# Sequence changes in a minibinder against phosphoadenosine-phosphosulfate reductase

The target was phosphoadenosine-phosphosulfate reductase.

Target sequence: MSIAEDLQQKIDRAIIRLKNFEPEEGYYLAFSGGKDSQCIYHLAKRGNVKFDAHYSVTSVDPPEVVRFIKRQYPDVIFNYPRDKDGNRVTMWNLIQRNSTPPTRLVRYCCRALKENGGVGRVVVTGVRWAESVRRAANQDLLQIRGKPRSSQKLADAMGLEYQITKFNSIVLNDDNDISRRFVEQCYRTCKVMVNPIIDWTDDDVWTYLNDVEDVRHCELYDRG

Starting binder sequence: SSPEEIRERTKKLFEEFDELLYEWQEMVVKWDGDISDEKLEKMKELIEKLAKIVKKLKKTLSPEVVQLLRALIRQMRRDYEYIKRENQ

A model of the two together, with the target as the first chain:
């Protein structure tokens, strides 16, 4: 009985979002072992939506995260990302292909590898506006990457309101039958991401995990 | 040495680096709190081999890229020490 009514409304809304966009084969759920990915995992379970959860192996994966996932979320599938030719996608491949080295190599490579997972699937992520000003400006409930002219033409034909980000992705906040049909037509040829907790705060995430689900978190959160 | 020979040598060093890093990734992903002394020694050997490759690449890469590679090696050493400590 310690759940605020505000959080319960956000939980209910996140589950409605997950059900609205649920594909026939289920979601590709992006699972990093972090608090946000735990939230979407448990929300998907609570909403009884179909999914398979995936951890993308990066260049330097913390052993604390690996052990946590294996013990607490044993159904999470560990993927080694590969390109369209079947070659490994490593930190050095990314540096060689981009001509400008990143300022934070590990962080940049991890993000790029995670964002390339789930091709041909509807992807669920734990992205939230509260994480940064950049997220608040460039992310929404739905994000569509790839073939921006084709996707934009379809969205216009269906009467959807959307924004185009500086990275040539389409974002929109609608969770209705029209947006569901739009996703159904796009996800085979574009990368489609659904961000069901887009409007959650850090407090919402921790309260949900601690008080509603009562689950353990990765030990890295307890360090300095 | 010609510019082409330097570029080819650098490419081979990166390819060796990638193979060793992949081997490291696999060992970390397989670890579930228990690892043999033989495998621990292999992890230490991988770090040492990668560090040697970074020293060779220092002559041909920008200081910014070299600094990032050294930070990666430092993180691998921290992860090695964590695994070693938790295994006991």

All structures were predicted, and every binding outcome was computed from their interfaces rather than measured.

## Candidate 1

Changing binder phenylalanine 14 to methionine was predicted to be helpful, and the change was kept. Both side chains lay against target Trp92 from the first helix, but binder Asp18 now also touched target Met91 and hydrogen-bonded to the Trp92 backbone. Flexible methionine may have let the helix settle more closely.

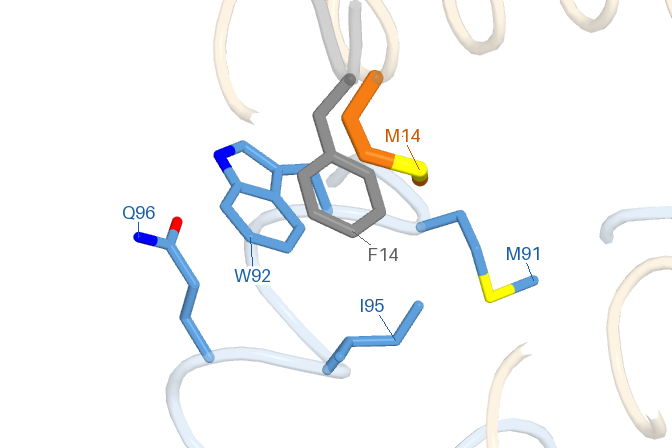
Phenylalanine 14 (gray) to methionine (orange), with target Met91, Trp92, Ile95 and Gln96 (blue). Only one of the repeated predictions is pictured each time, with dashes for its possible hydrogen bonds; the text follows the consensus of the predictions, so the two can differ.

## Candidate 2

Valine 28 to serine, valine 29 to tyrosine and leucine 68 to glutamine together came out far behind in the prediction. The original residues had met target Pro63, Val57/Phe78 and Leu105/Val106, respectively, whereas this candidate could not be placed reliably. Polar groups probably suited these nonpolar patches poorly, although no single change could be blamed.

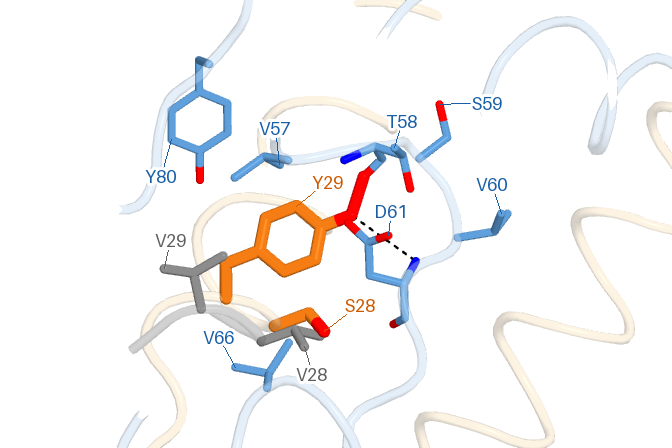
Valine 29 to tyrosine and valine 28 to serine, with target Val57 through Asp61, Val66 and Tyr80.

## Candidate 3

Leucine 72 to lysine was predicted to be highly damaging. From the third helix, leucine had rested on target Val60; with lysine, the binding arrangement became uncertain. The likely cause was the cost of burying a charge at a hydrophobic contact.

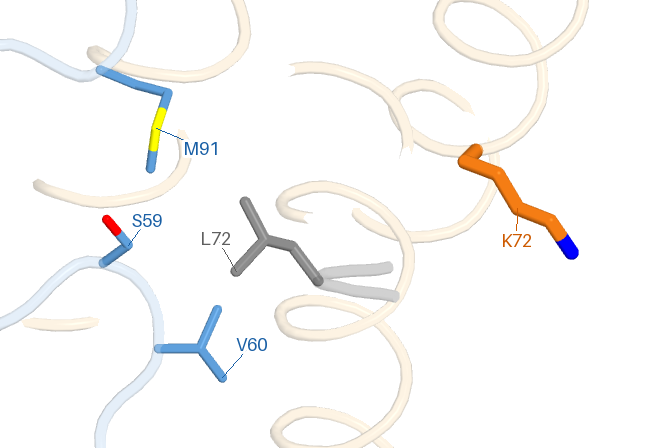
Leucine 72 to lysine, overlaid on the earlier design's pose, with target Ser59, Val60 and Met91.

## Candidate 4

With leucine 21 changed to valine, the candidate was expected to be a weaker binder than the best design so far. This first-helix position still touched target Ser59, but binder Asp18 and Val65 lost their packing against target Met91 and Ile95, respectively. Valine, shorter and less suited to helices, may have altered how the binder sat.

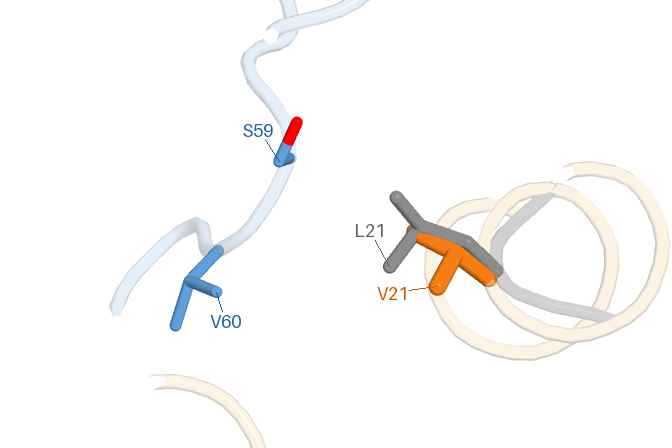
Leucine 21 to valine, beside target Ser59 and Val60.

## Candidate 5

Tyrosine 22 to phenylalanine came out ahead in the prediction and was carried forward. The ring, on the first helix, stayed against target Arg88 and exchanged target Tyr80 for Thr90. Removing the hydroxyl perhaps let it fit this loop better, even though binder Gln25 and Val29 gave up some packing.

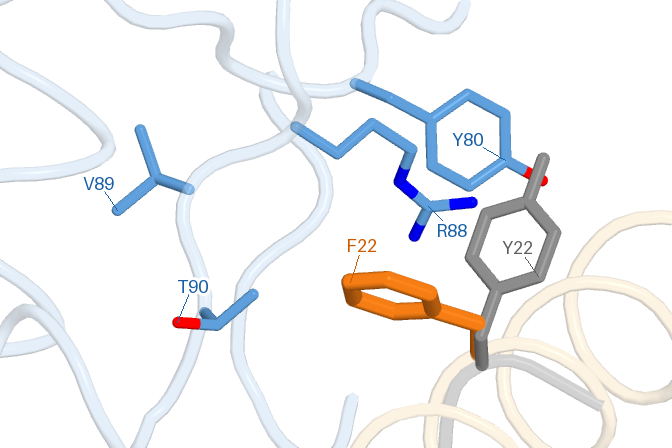
Tyrosine 22 to phenylalanine, with target Tyr80, Arg88, Val89 and Thr90.

## Candidate 6

Changing glutamine 25 to tyrosine was predicted to be very harmful. Glutamine had reached from the first helix to touch target Val57 and hydrogen-bond to Arg88 and the backbone of Thr58 and Ser59. Tyrosine engaged only Ser59, and binder Asp18 lost its bonds to the target backbone. The bulky ring apparently could not replace an amide with separate donor and acceptor groups.

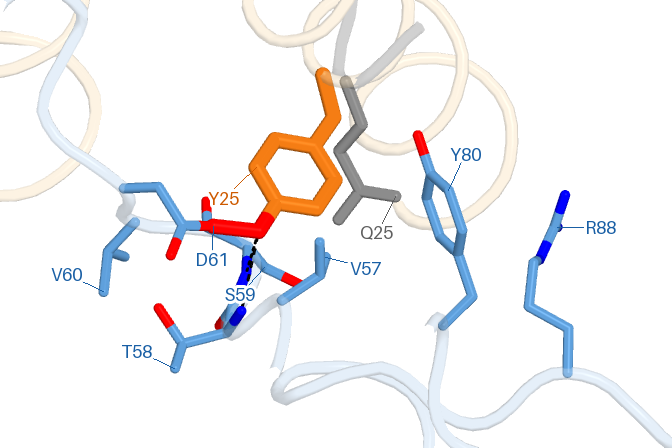
Glutamine 25 to tyrosine, with target Val57 through Asp61, Tyr80 and Arg88.

## Candidate 7

Leucine 50 to serine was predicted to be tolerated, with no advantage, and was not kept. Neither residue at this second-helix position made lasting contact with the target. A salt bridge appeared between binder Arg78 and target Glu64 without evident benefit.

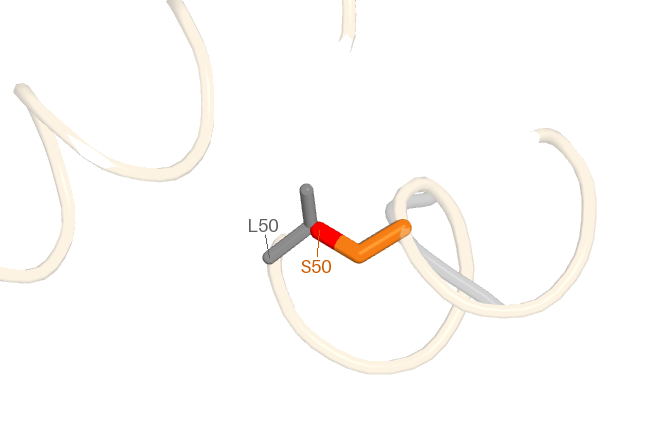
Leucine 50 to serine, with no target residue near enough to draw.

## Candidate 8

Combining glutamine 25 to tryptophan, aspartate 32 to tryptophan and isoleucine 83 to phenylalanine was expected to give a much weaker binder. Previously, binder Gln25 had bonded to the target loop around Ser59, Asp32 had bonded through its backbone to target Arg71, and Ile83 had touched target Pro63. No dependable complex emerged with the larger side chains. Losing the glutamine plausibly contributed, given candidate 6.

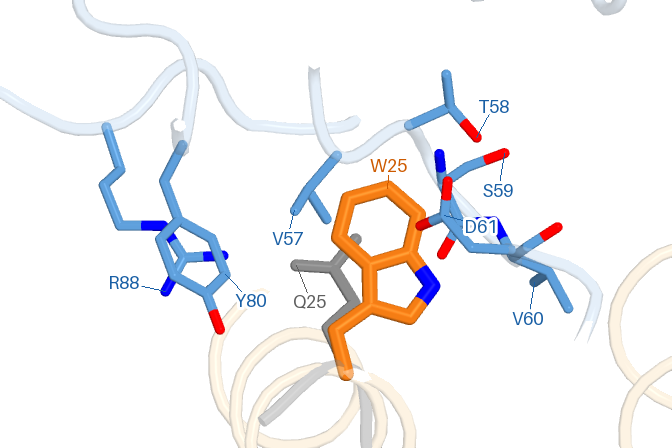
Glutamine 25 to tryptophan, overlaid on the earlier design's pose, with target Val57 through Asp61, Tyr80 and Arg88.

## Candidate 9

Leucine 72 to tryptophan, glutamine 75 to glycine and isoleucine 83 to methionine, all in the third helix, came out behind in the prediction. Tryptophan retained target Val60 and added Met91, while methionine retained target Pro63. Glycine gave up the contact with Val60, and binder Asp18 lost packing against target Thr90 and Met91. Crowding by tryptophan or loosening of the helix by glycine could have been responsible.

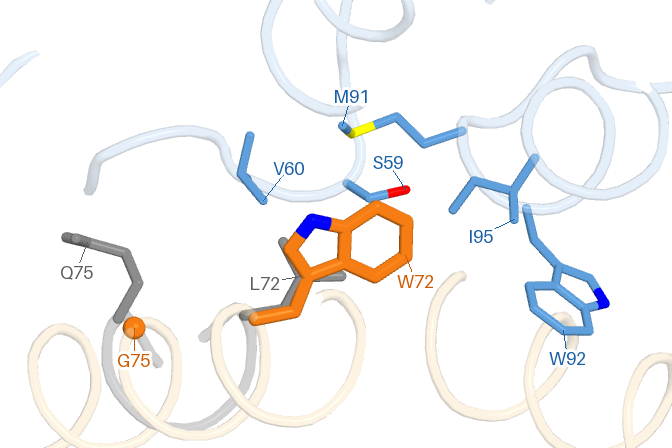
Leucine 72 to tryptophan and glutamine 75 to glycine, with target Val60, Met91, Trp92 and Ile95.

## Candidate 10

Lysine 11 to alanine came out level in the prediction and was not adopted. Both residues only grazed target Trp92, suggesting that this first-helix side chain contributed little.

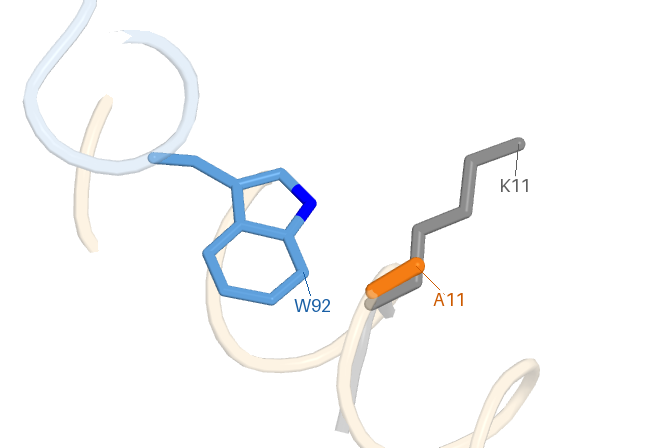
Lysine 11 to alanine, near target Trp92.

## Candidate 11

Together, leucine 21 to isoleucine, glutamate 64 to arginine and aspartate 79 to glutamate were predicted to be severely damaging. Binder Asp79 had sat near the like charge of target Glu64, whereas Glu79 formed a salt bridge with target Arg67. However, the binder shifted: Ile21 only brushed target Ser59, Arg64 kept little of the contact with target Pro102, and Asp18 lost its hold on target Met91. The new charge pair apparently did not offset the rearrangement.

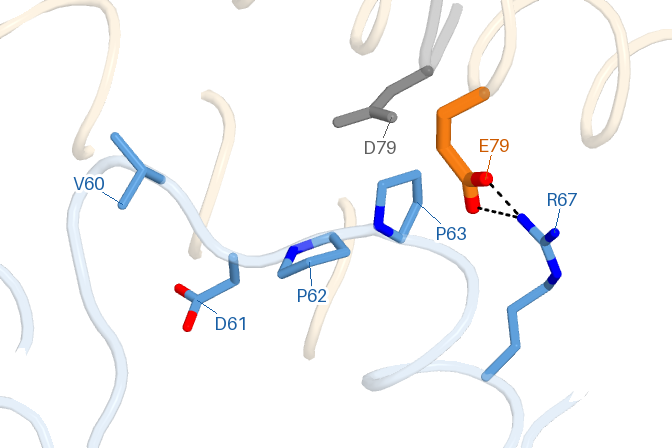
Aspartate 79 to glutamate, with target Val60 through Pro63 and Arg67.

## Candidate 12

A much weaker binder was expected from leucine 21 to threonine, glutamine 25 to lysine and glutamate 64 to arginine. Binder Arg64 traded packing against target Pro102 for a hydrogen bond to the Pro101 backbone, and Thr21 lost leucine's faint contacts. Binder Lys25 merely skimmed the loop that glutamine had bonded to, which again suggested a need for the amide, although that change was not isolated.

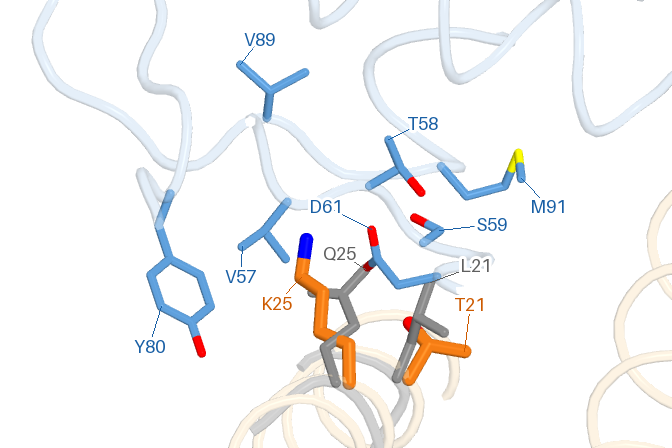
Glutamine 25 to lysine and leucine 21 to threonine, with target Val57, Thr58, Ser59, Val89 and Met91.

## Candidate 13

Lysine 30 to alanine, aspartate 34 to glycine and leucine 72 to methionine were jointly predicted to be advantageous, and all entered the best design so far. Binder Met72 kept target Val60 and reached Met91, which binder Met14 now also touched. The binder's Ala30 backbone hydrogen-bonded to target Lys70, previously only grazed, while loop position 34 stayed out of steady contact. Fuller packing around Met91 was a plausible explanation, but the credit belonged to the set.

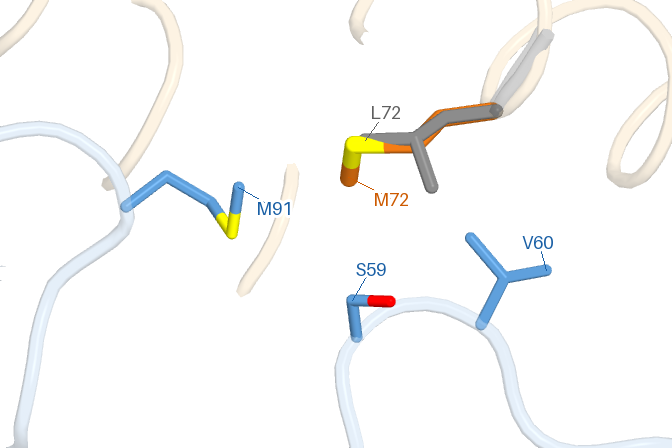
Leucine 72 to methionine, with target Ser59, Val60 and Met91.

## Candidate 14

The candidate carrying phenylalanine 17 to leucine, phenylalanine 22 to isoleucine and glutamate 64 to aspartate came out behind in the prediction. Binder Leu17 gained contact with target Trp92, and Ile22 retained target Arg88 and Thr90, but the shorter Asp64 no longer held target Pro102. Binder Thr10 and Met14 also lost packing against target Trp92 and Met91, respectively. These losses may have outweighed the gains.

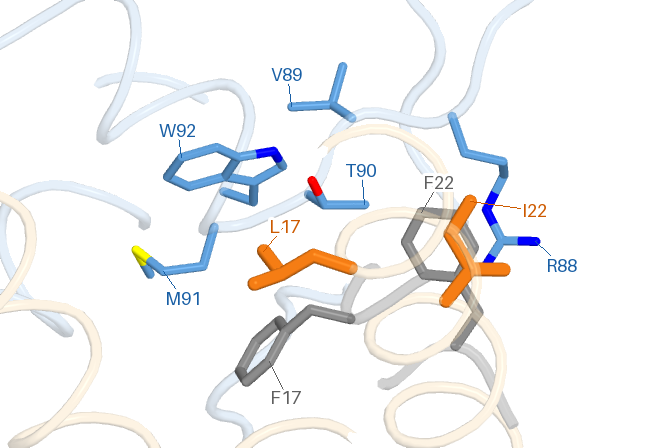
Phenylalanine 22 to isoleucine and phenylalanine 17 to leucine, with target Arg88 through Trp92.

## Candidate 15

Glutamate 26 to glutamine, tyrosine 82 to phenylalanine and glutamate 86 to arginine were predicted to be very harmful in combination. Binder Glu26 and Glu86 had formed salt bridges with target Arg88 and Arg67, respectively, and binder Tyr82 had hydrogen-bonded to Arg67. The candidate had no trustworthy placement, possibly because these arginines lost their partners and Arg67 faced another positive charge.

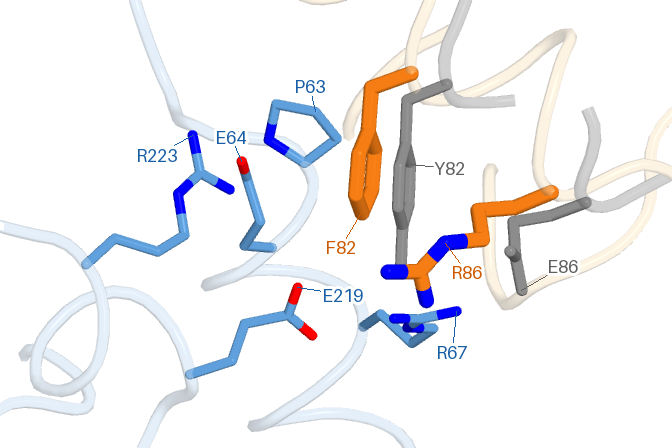
Tyrosine 82 to phenylalanine and glutamate 86 to arginine, with target Pro63, Glu64, Arg67, Glu219 and Arg223.

## Candidate 16

Changing lysine 12 to arginine was predicted to be harmless but no improvement, so lysine stayed. The charge was preserved, and neither side chain at this first-helix position consistently reached the target.

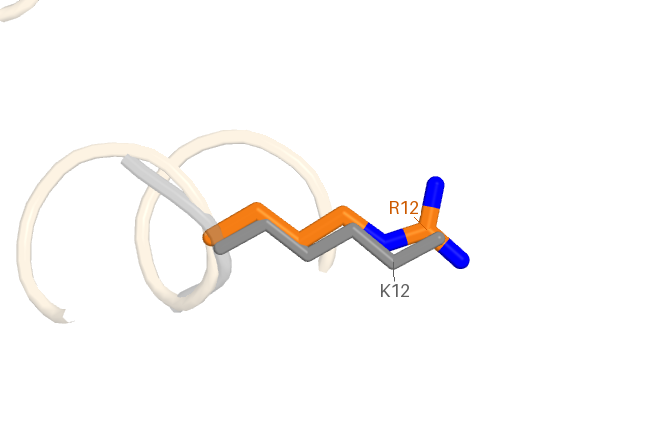
Lysine 12 to arginine, with no target residue within drawing range.

## The final design and the target's preferences

Candidate 13 was the best overall and came out far ahead of the starting design in the prediction. It carried phenylalanine 14 to methionine, tyrosine 22 to phenylalanine, lysine 30 to alanine, aspartate 34 to glycine and leucine 72 to methionine, and its interface was modelled with confidence.

Final binder sequence: SSPEEIRERTKKLMEEFDELLFEWQEMVVAWDGGISDEKLEKMKELIEKLAKIVKKLKKTLSPEVVQLLRAMIRQMRRDYEYIKRENQ

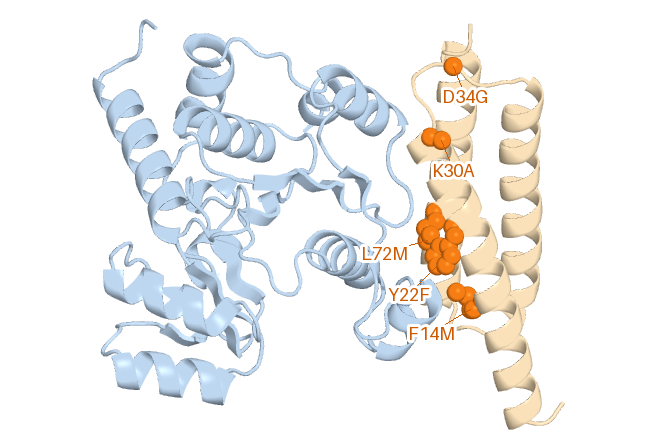
The final complex, with the target pale blue, the binder pale orange and side chains that differ from the start as orange spheres.

The predictions favored an interface carried by the binder's first and third helices. Flexible nonpolar side chains suited positions 14 and 72, against target Val60, Met91 and Trp92, and phenylalanine suited position 22, against target Arg88 and Thr90. Binder Val28, Trp31, Tyr82 and Ile83 surrounded target Pro63, while binder Leu68 covered target Leu105 and Val106. The favored designs also kept binder Asp18 and Gln25 to hydrogen-bond with the target backbone, and acidic residues at 26 and 86 to pair with target Arg88 and Arg67.

The predictions disfavored lysine at binder position 72, every tested replacement of Gln25, and beta-branched residues at 21, although only tyrosine at 25 and valine at 21 were tried alone at the latter two sites. Combined changes also argued against making the hydrophobic contacts polar or removing the partners of the target's arginines.